# Changing a minibinder against a Flavobacteriales mobilization protein

Target, a mobilization protein from Flavobacteriales: MHNPKEIKRLKREYRRLYQNQWARQNRNKHEIRFTLTKEEYAEIKAYCQQESCKPTPLAKELLISYCKGVVFIPNREQLLACAKDLGLAINRIHSNGADELTLQKLLSAETQLLNYLKT

Starting binder: DFFSELDKVMFKHIERIAKFKGGGYFYEDKELKKVFLFYSIARKLLAEKQGDKKNVKKYNKLIKILKQ

A model of the two together, with the target as the first chain:
Amino acid sequence: MHNPKEIKRLKREYRRLYQNQWARQNRNKHEIRFTLTKEEYAEIKAYCQQESCKPTPLAKELLISYCKGVVFIPNREQLLACAKDLGLAINRIHSNGADELTLQKLLSAETQLLNYLKT
Amino acid sequence: DFFSELDKVMFKHIERIAKFKGGGYFYEDKELKKVFLFYSIARKLLAEKQGDKKNVKKYNKLIKILKQ
């Protein structure tokens, strides 16, 4: 069993090593901070709860996408489902022409796409 | 006119991407570009079946832009 002086020395050494490791891991990271009104925070929190995401990662992705000149798309599953429905509509138009079922599938896909783009 | 609204929103997204970078290459969202491409192809095919030559020309132009 270690004596009290040895334990105290080991605790100091552990804290020193942990602090050095943390500093090394975070040397190349930068932060951006901004203040939100009560209403702005409530809107962001409600959106994140609905979409099962977190505010900080969402804000980061939106800012990076804007700077890169791309549209940020927070839920790509909806976009891929829309692409699948449009592909099916294309195949039906090719095979069967513009019947009522084909037009319904096309309108459904377009409605999903428009709703996705408005958010 | 539902299709007009979607076309307007789609064009705004394409225009915003084109205007963002003033002197370099843009990073483009390939999945969104693919969805816009499929939409334009579906509308072109429908316009062909309906004999709507005006919309065939319109969506052919959009398809060319989206394939670049």

None of these binders has been made or assayed, so all structures and binding effects are predictions.

1. The changes L6→F, I17→V and L32→M lower predicted affinity relative to the starting binder, which remains the parent sequence. In the parent, L6 on the binder's first helix lies against target E110, L113 and L114, while I17 only grazes target G69 to V71. L32, on the second helix, meets target V71, I73 and L79. The variant has no reliable modelled placement, so its new contacts are unknown and no single change can be blamed.

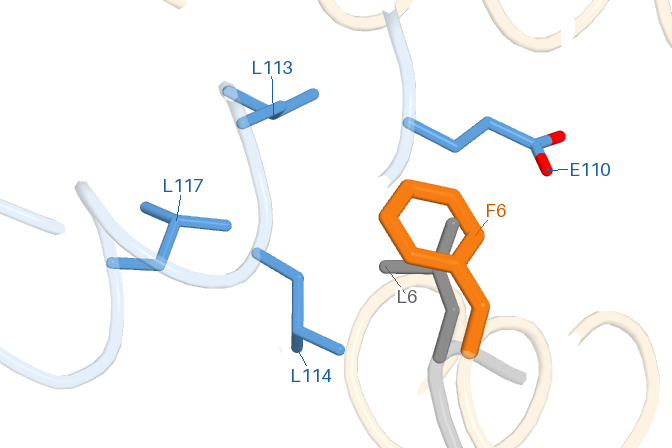
L6→F beside target E110, L113, L114 and L117, with the old side chain gray, the new one orange and target residues blue. In every panel, a dashed line is a polar contact in that particular model; the text counts only contacts that most of the models share.

2. Together, R16→F and R43→N are predicted to destabilize the complex. Binder R16, in the first helix, has no lasting target contact, whereas R43 in the second forms a salt bridge with target E110. Asparagine is shorter and uncharged, so losing that bridge is a plausible cost, although the variant's position is uncertain and the new phenylalanine may also matter.

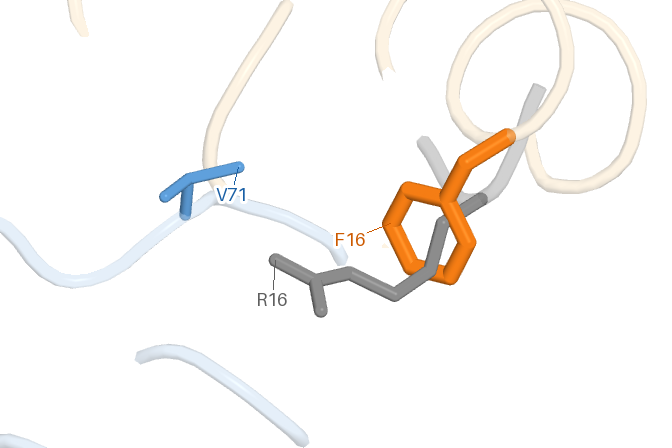
R16→F near target V71, with the variant overlaid on the parent's pose.

3. With H13→N, D29→K and Y39→K, computed binding goes down. In the parent, H13 touches target V71 and L117, loop residue D29 pairs with target R76, and Y39 rests on target E110. Lysine at 29 would put like charges together, but the variant cannot be placed with confidence, and the effects of the three changes cannot be separated.

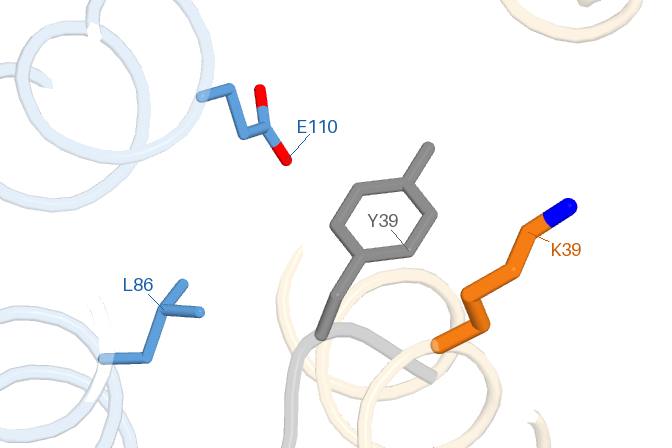
Y39→K near target L86 and E110, overlaid on the parent's pose.

4. Combining V9→W with Y39→F is expected to hurt binding. V9 on the binder's first helix sits against target L114 and L117, where tryptophan may be too bulky. Phenylalanine at 39 keeps the ring but removes a polar hydroxyl from the residue next to target E110. Either could contribute, and there is no dependable model of the new contacts.

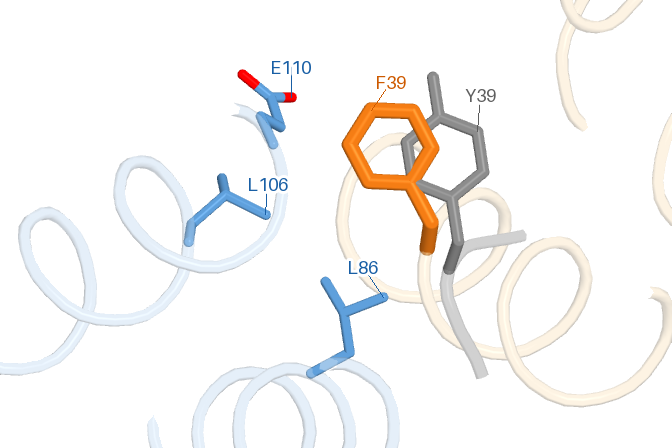
Y39→F with target L86, L106 and E110.

5. L46→Q alone decreases predicted affinity. Binder L46, toward the far end of the second helix, contacts target A98 and L103. Glutamine brings a polar amide to this nonpolar patch, where it would probably give up water without finding hydrogen-bond partners. The variant has no well-defined bound position.

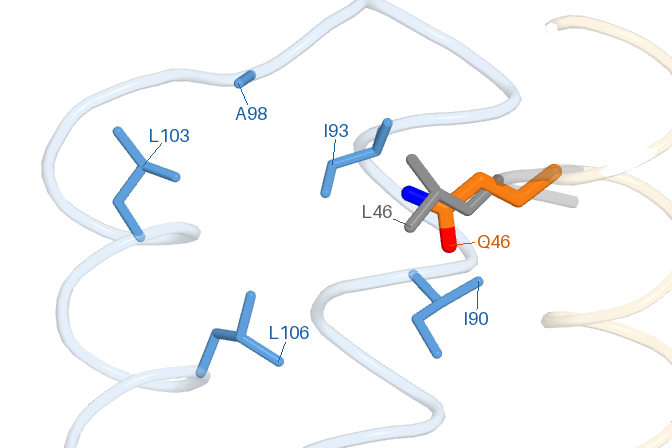
L46→Q among target I90, I93, A98, L103 and L106.

6. V35→W is predicted to destabilize the complex. The small valine on the binder's second helix fits among target L79, A83 and L113. No trustworthy arrangement emerges for the tryptophan variant, but its ring is likely too large for this space. A hydrophobic site still sets limits on size.

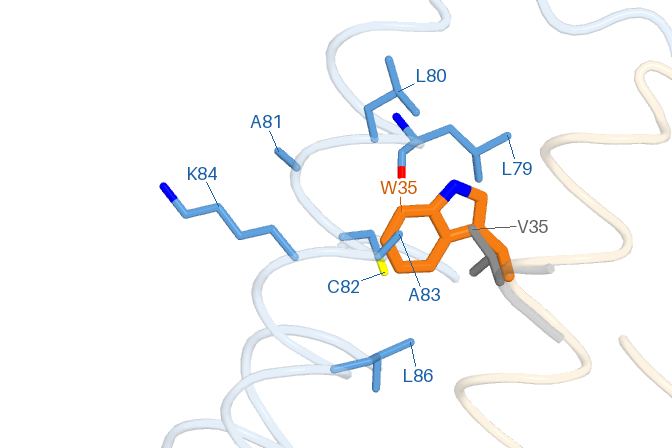
V35→W overlaid on the parent's pose, beside target L79 to K84 and L86.

7. For L46→A, predicted affinity is lower. Alanine is nonpolar, yet probably too short to reach target A98 and L103 as leucine does, and the binder's placement becomes uncertain. Read alongside L46→Q, this suggests that the position needs both reach and hydrophobic character.

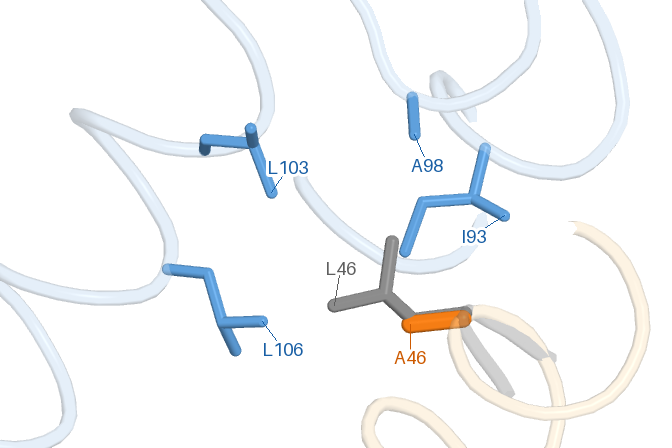
L46→A overlaid on the parent's pose, near target I93, A98, L103 and L106.

8. F38→I leaves computed binding about the same. On the binder's second helix, phenylalanine spans target A83, L86 and I90, while isoleucine reaches only L86. The binder shifts, gaining contacts that include a hydrogen bond from Y39 to target E110 and losing others, including the salt bridge from D29 to target R76. These may offset each other, and the change is not kept.

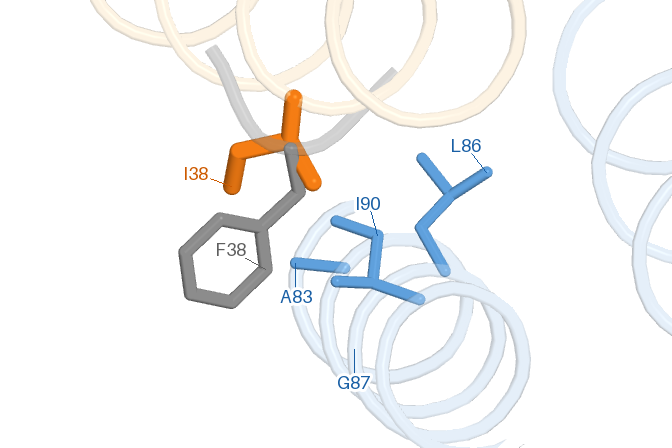
F38→I with target A83, L86, G87 and I90.

9. Computed binding goes down with L6→T. Binder L6 nestles against target L113, L114 and E110. Threonine is shorter, more polar and less favorable in a helix, so it may fill this site poorly, though the variant's geometry is too uncertain to confirm that.

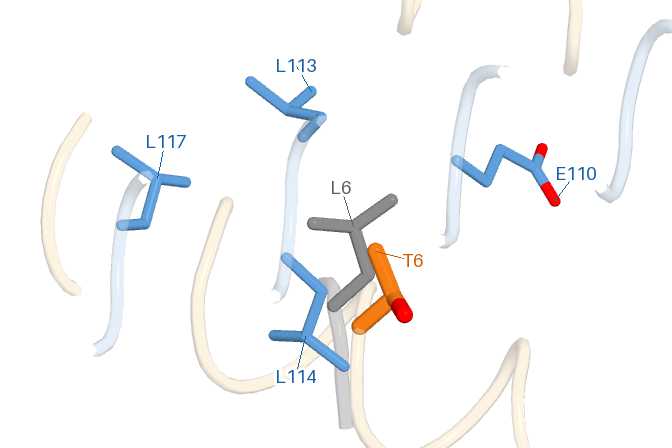
L6→T overlaid on the parent's pose, with target E110, L113, L114 and L117.

10. The variant carrying L6→Y, F20→V and V35→L has lower predicted affinity. Larger side chains could crowd the sites of binder L6, by target L113 and L114, and V35, by target L79 and A83. Meanwhile, position 20 loses the ring that lies along target Y66 to G69. Without a reliable bound structure, the cause stays open.

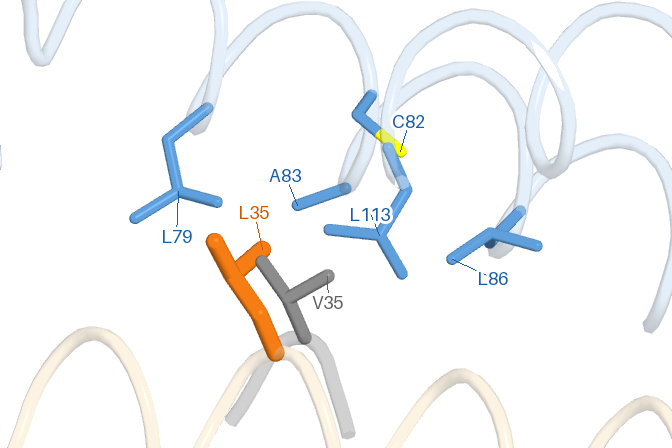
V35→L overlaid on the parent's pose, among target L79, C82, A83, L86 and L113.

11. Making Y27→V, L32→M and F36→N together is expected to hurt binding. Binder loop residue Y27 has no persistent contact, but L32 meets target V71, I73 and L79, and F36 covers target L113 and L117. Putting a small polar amide against those leucines is a likely cost, although that change is not isolated and the new contacts are unresolved. The starting binder is still the parent sequence.

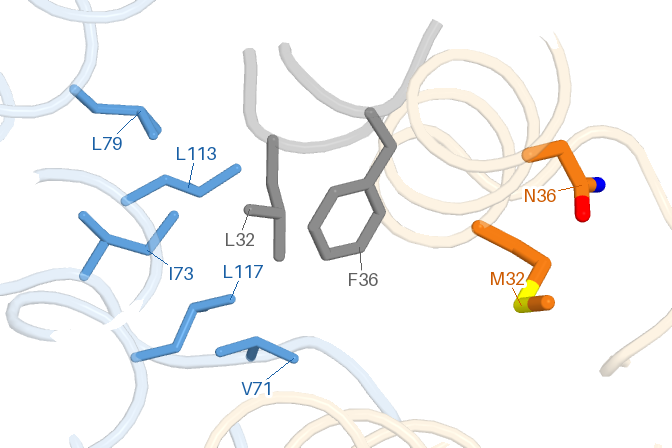
L32→M and F36→N overlaid on the parent's pose, near target V71, I73, L79, L113 and L117.

12. With K49→I, predicted affinity increases greatly. Lysine on the binder's second helix lies against target I93 and G97 with no salt bridge, while isoleucine contacts G97 and A98. Nearby, binder A42 and L46 both gain target L106, and L46 also reaches I93, although binder H13 loses target L117. Replacing a charge with a nonpolar branch seems to let this end of the helix settle onto a hydrophobic surface. This variant becomes the parent sequence.

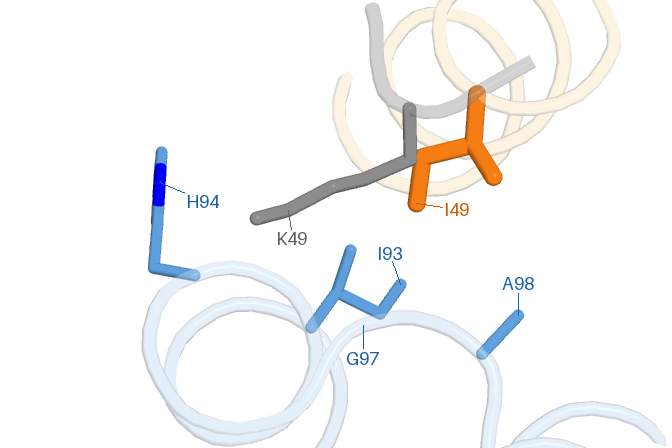
K49→I with target I93, H94, G97 and A98.

13. With V35→A, predicted affinity decreases sharply. In the current parent, valine touches target L79, C82, A83 and L113, whereas the alanine variant has no convincing bound position. Trimming the side chain may remove packing that this particular parent depends on. The change is dropped.

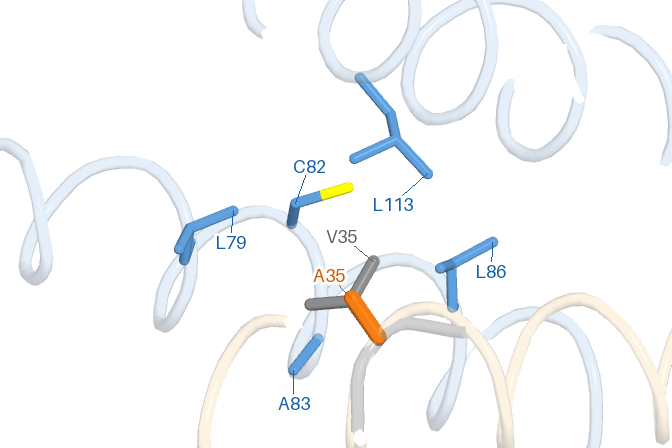
V35→A overlaid on the parent's pose, with target L79, C82, A83, L86 and L113.

14. The pair F38→Y and Y39→H is predicted to stabilize the complex. Tyrosine at 38 keeps the ring's contacts with target A83, L86, G87 and I90, and histidine at 39 stays against target E110 while adding a hydrogen bond to it. The binder shifts, bringing loop residue F26 onto target L62 and F72 and taking F3 off target E110. The hydrogen bond may contribute, but the gain belongs to the pair, and both changes enter the parent sequence.

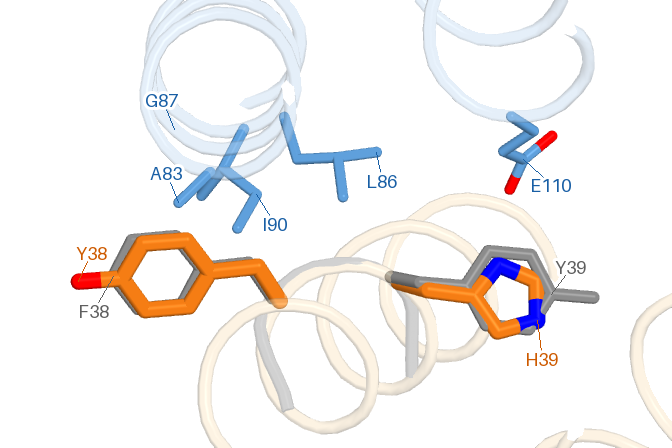
F38→Y and Y39→H near target A83, L86, G87, I90 and E110, with the earlier binder overlaid on the new pose.

15. V35→A, made in this new parent, leaves predicted affinity essentially unchanged. Alanine retains target A83 and L113 but gives up L79 and C82, and binder F26 loses target F72. The contrast with variant 13 suggests that Y38 and H39, or the shift that accompanies them, make the valine less necessary. A change's effect can depend on the sequence around it. The parent keeps V35.

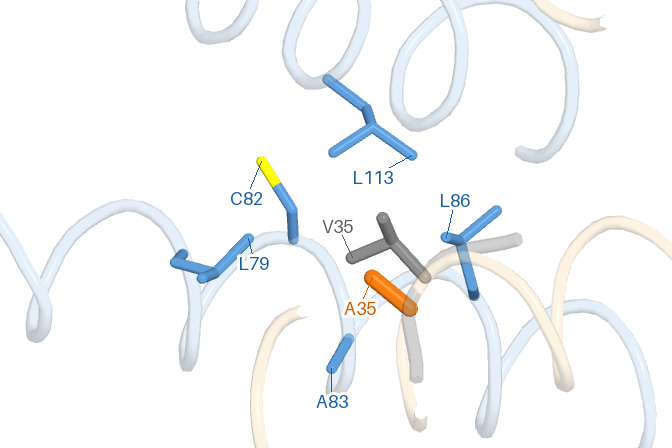
V35→A among target L79, C82, A83, L86 and L113.

16. The binder loop changes G24→N, F26→V and Y27→F make little difference to computed binding. Positions 24 and 27 have no stable contact before or after, while valine at 26 loses the ring's contacts with target L62, F72 and P74. Gains elsewhere may compensate: binder R16 meets target V71, L32 meets target I73, and D29 pairs with target R76. The parent sequence stays as it is.

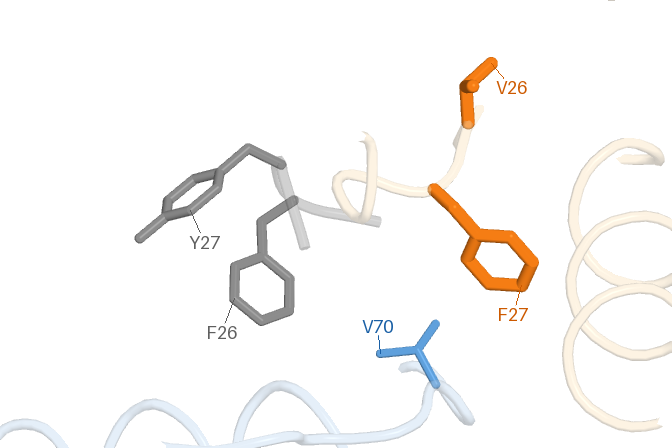
F26→V and Y27→F near target V70, with the earlier binder overlaid on the new pose.

17. Y27→D with R43→K lowers predicted affinity. Neither residue at binder position 27 holds a target contact. Lysine at 43 preserves the salt bridge with target E110 but loses arginine's contact with L106; binder A42 also loses target L106, and L46 loses target I93, while H39 gains target L86. Arginine may supply packing as well as charge, though the new loop aspartate could share the blame. Neither change is kept.

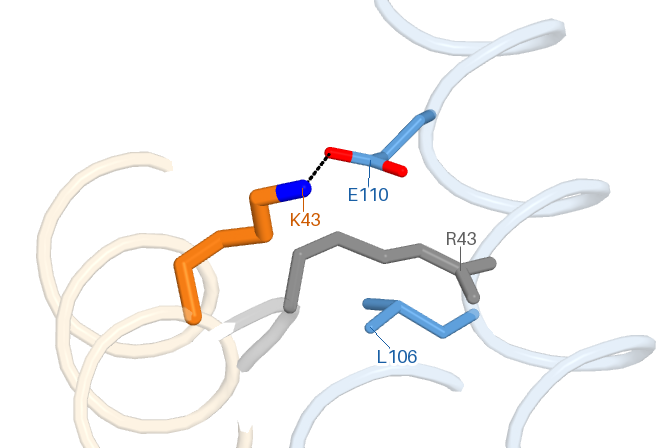
R43→K beside target L106 and E110.

18. Computed binding holds roughly steady with F20→K. In this parent, F20 on the first helix no longer has a consistent target contact. Lysine reaches target G69, while binder F26 loses target L62 and F72. An aromatic ring at 20 appears dispensable here, but the change offers no clear gain and is not carried forward.

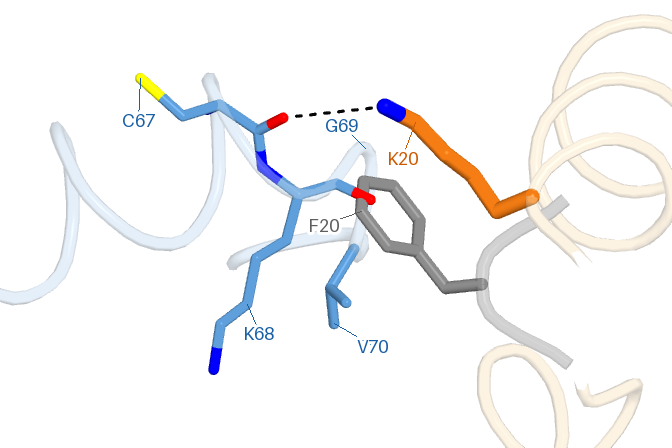
F20→K near target C67, K68, G69 and V70.

19. Together, V9→I, F26→Y and V35→A are expected to help binding. Isoleucine at 9 keeps valine's contact with target L117, and alanine at 35 retains target A83 and L113 while losing L79 and C82. Tyrosine at 26 leaves target L62, F72 and P74 and only brushes Y47. Its neighbor Y27 now meets target L62 and V71, and binder D29 pairs with target R76. The rearranged loop contacts may explain the gain, but no single change can be credited, and all three are kept.

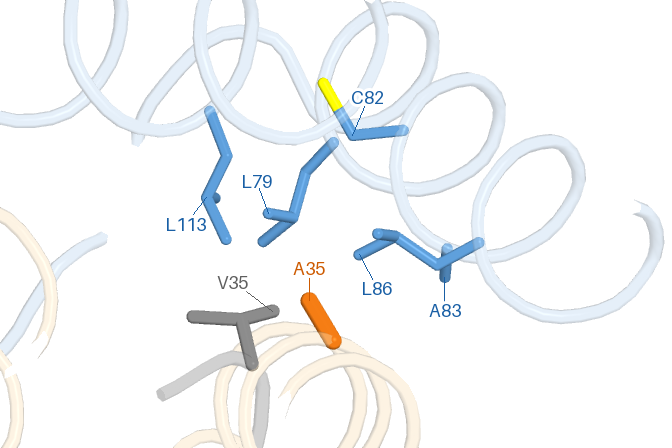
V35→A with target L79, C82, A83, L86 and L113.

Variant 19 is the best design overall, with far higher predicted affinity than the starting binder. It carries V9→I, F26→Y, V35→A, F38→Y, Y39→H and K49→I.

Final binder: DFFSELDKIMFKHIERIAKFKGGGYYYEDKELKKAFLYHSIARKLLAEIQGDKKNVKKYNKLIKILKQ

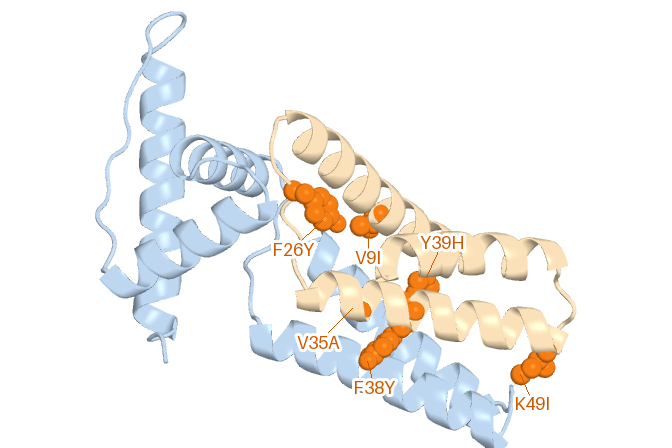
The final complex, with the target pale blue, the binder pale orange and side chains that differ from the start as orange spheres.

The predictions favor a binder that presents a long, mostly nonpolar face from two helices. Binder F2, L6, I9 and F36 cover the target helix running from L107 to L117, while L32 and a small residue at 35 sit by target L79 and A83. At the far end, the patch around target I93, G97, A98, L103 and L106 favors substantial aliphatic side chains: leucine at binder 46 and isoleucine at 49, the latter giving the only large predicted gain from a single change.

Polar side chains are favored where they have partners. Binder H39 hydrogen-bonds to target E110 and R43 forms a salt bridge with it, D29 and E31 pair with target R76, and E5 pairs with target K118. Tyrosine at binder 38, introduced with H39, lies across target L86, G87 and I90. Binder position 20 and loop positions 24, 26 and 27 appear more tolerant.

The predictions argue against a short or polar residue at binder 46, threonine at 6 and tryptophan at 35. Alanine at 35 is tolerated only in the variants that already have Y38 and H39. Aromatic residues at 6 or 9, asparagine at 36, a reversed charge at 29 and replacements for R43 also warrant caution, though that evidence comes only from combined changes.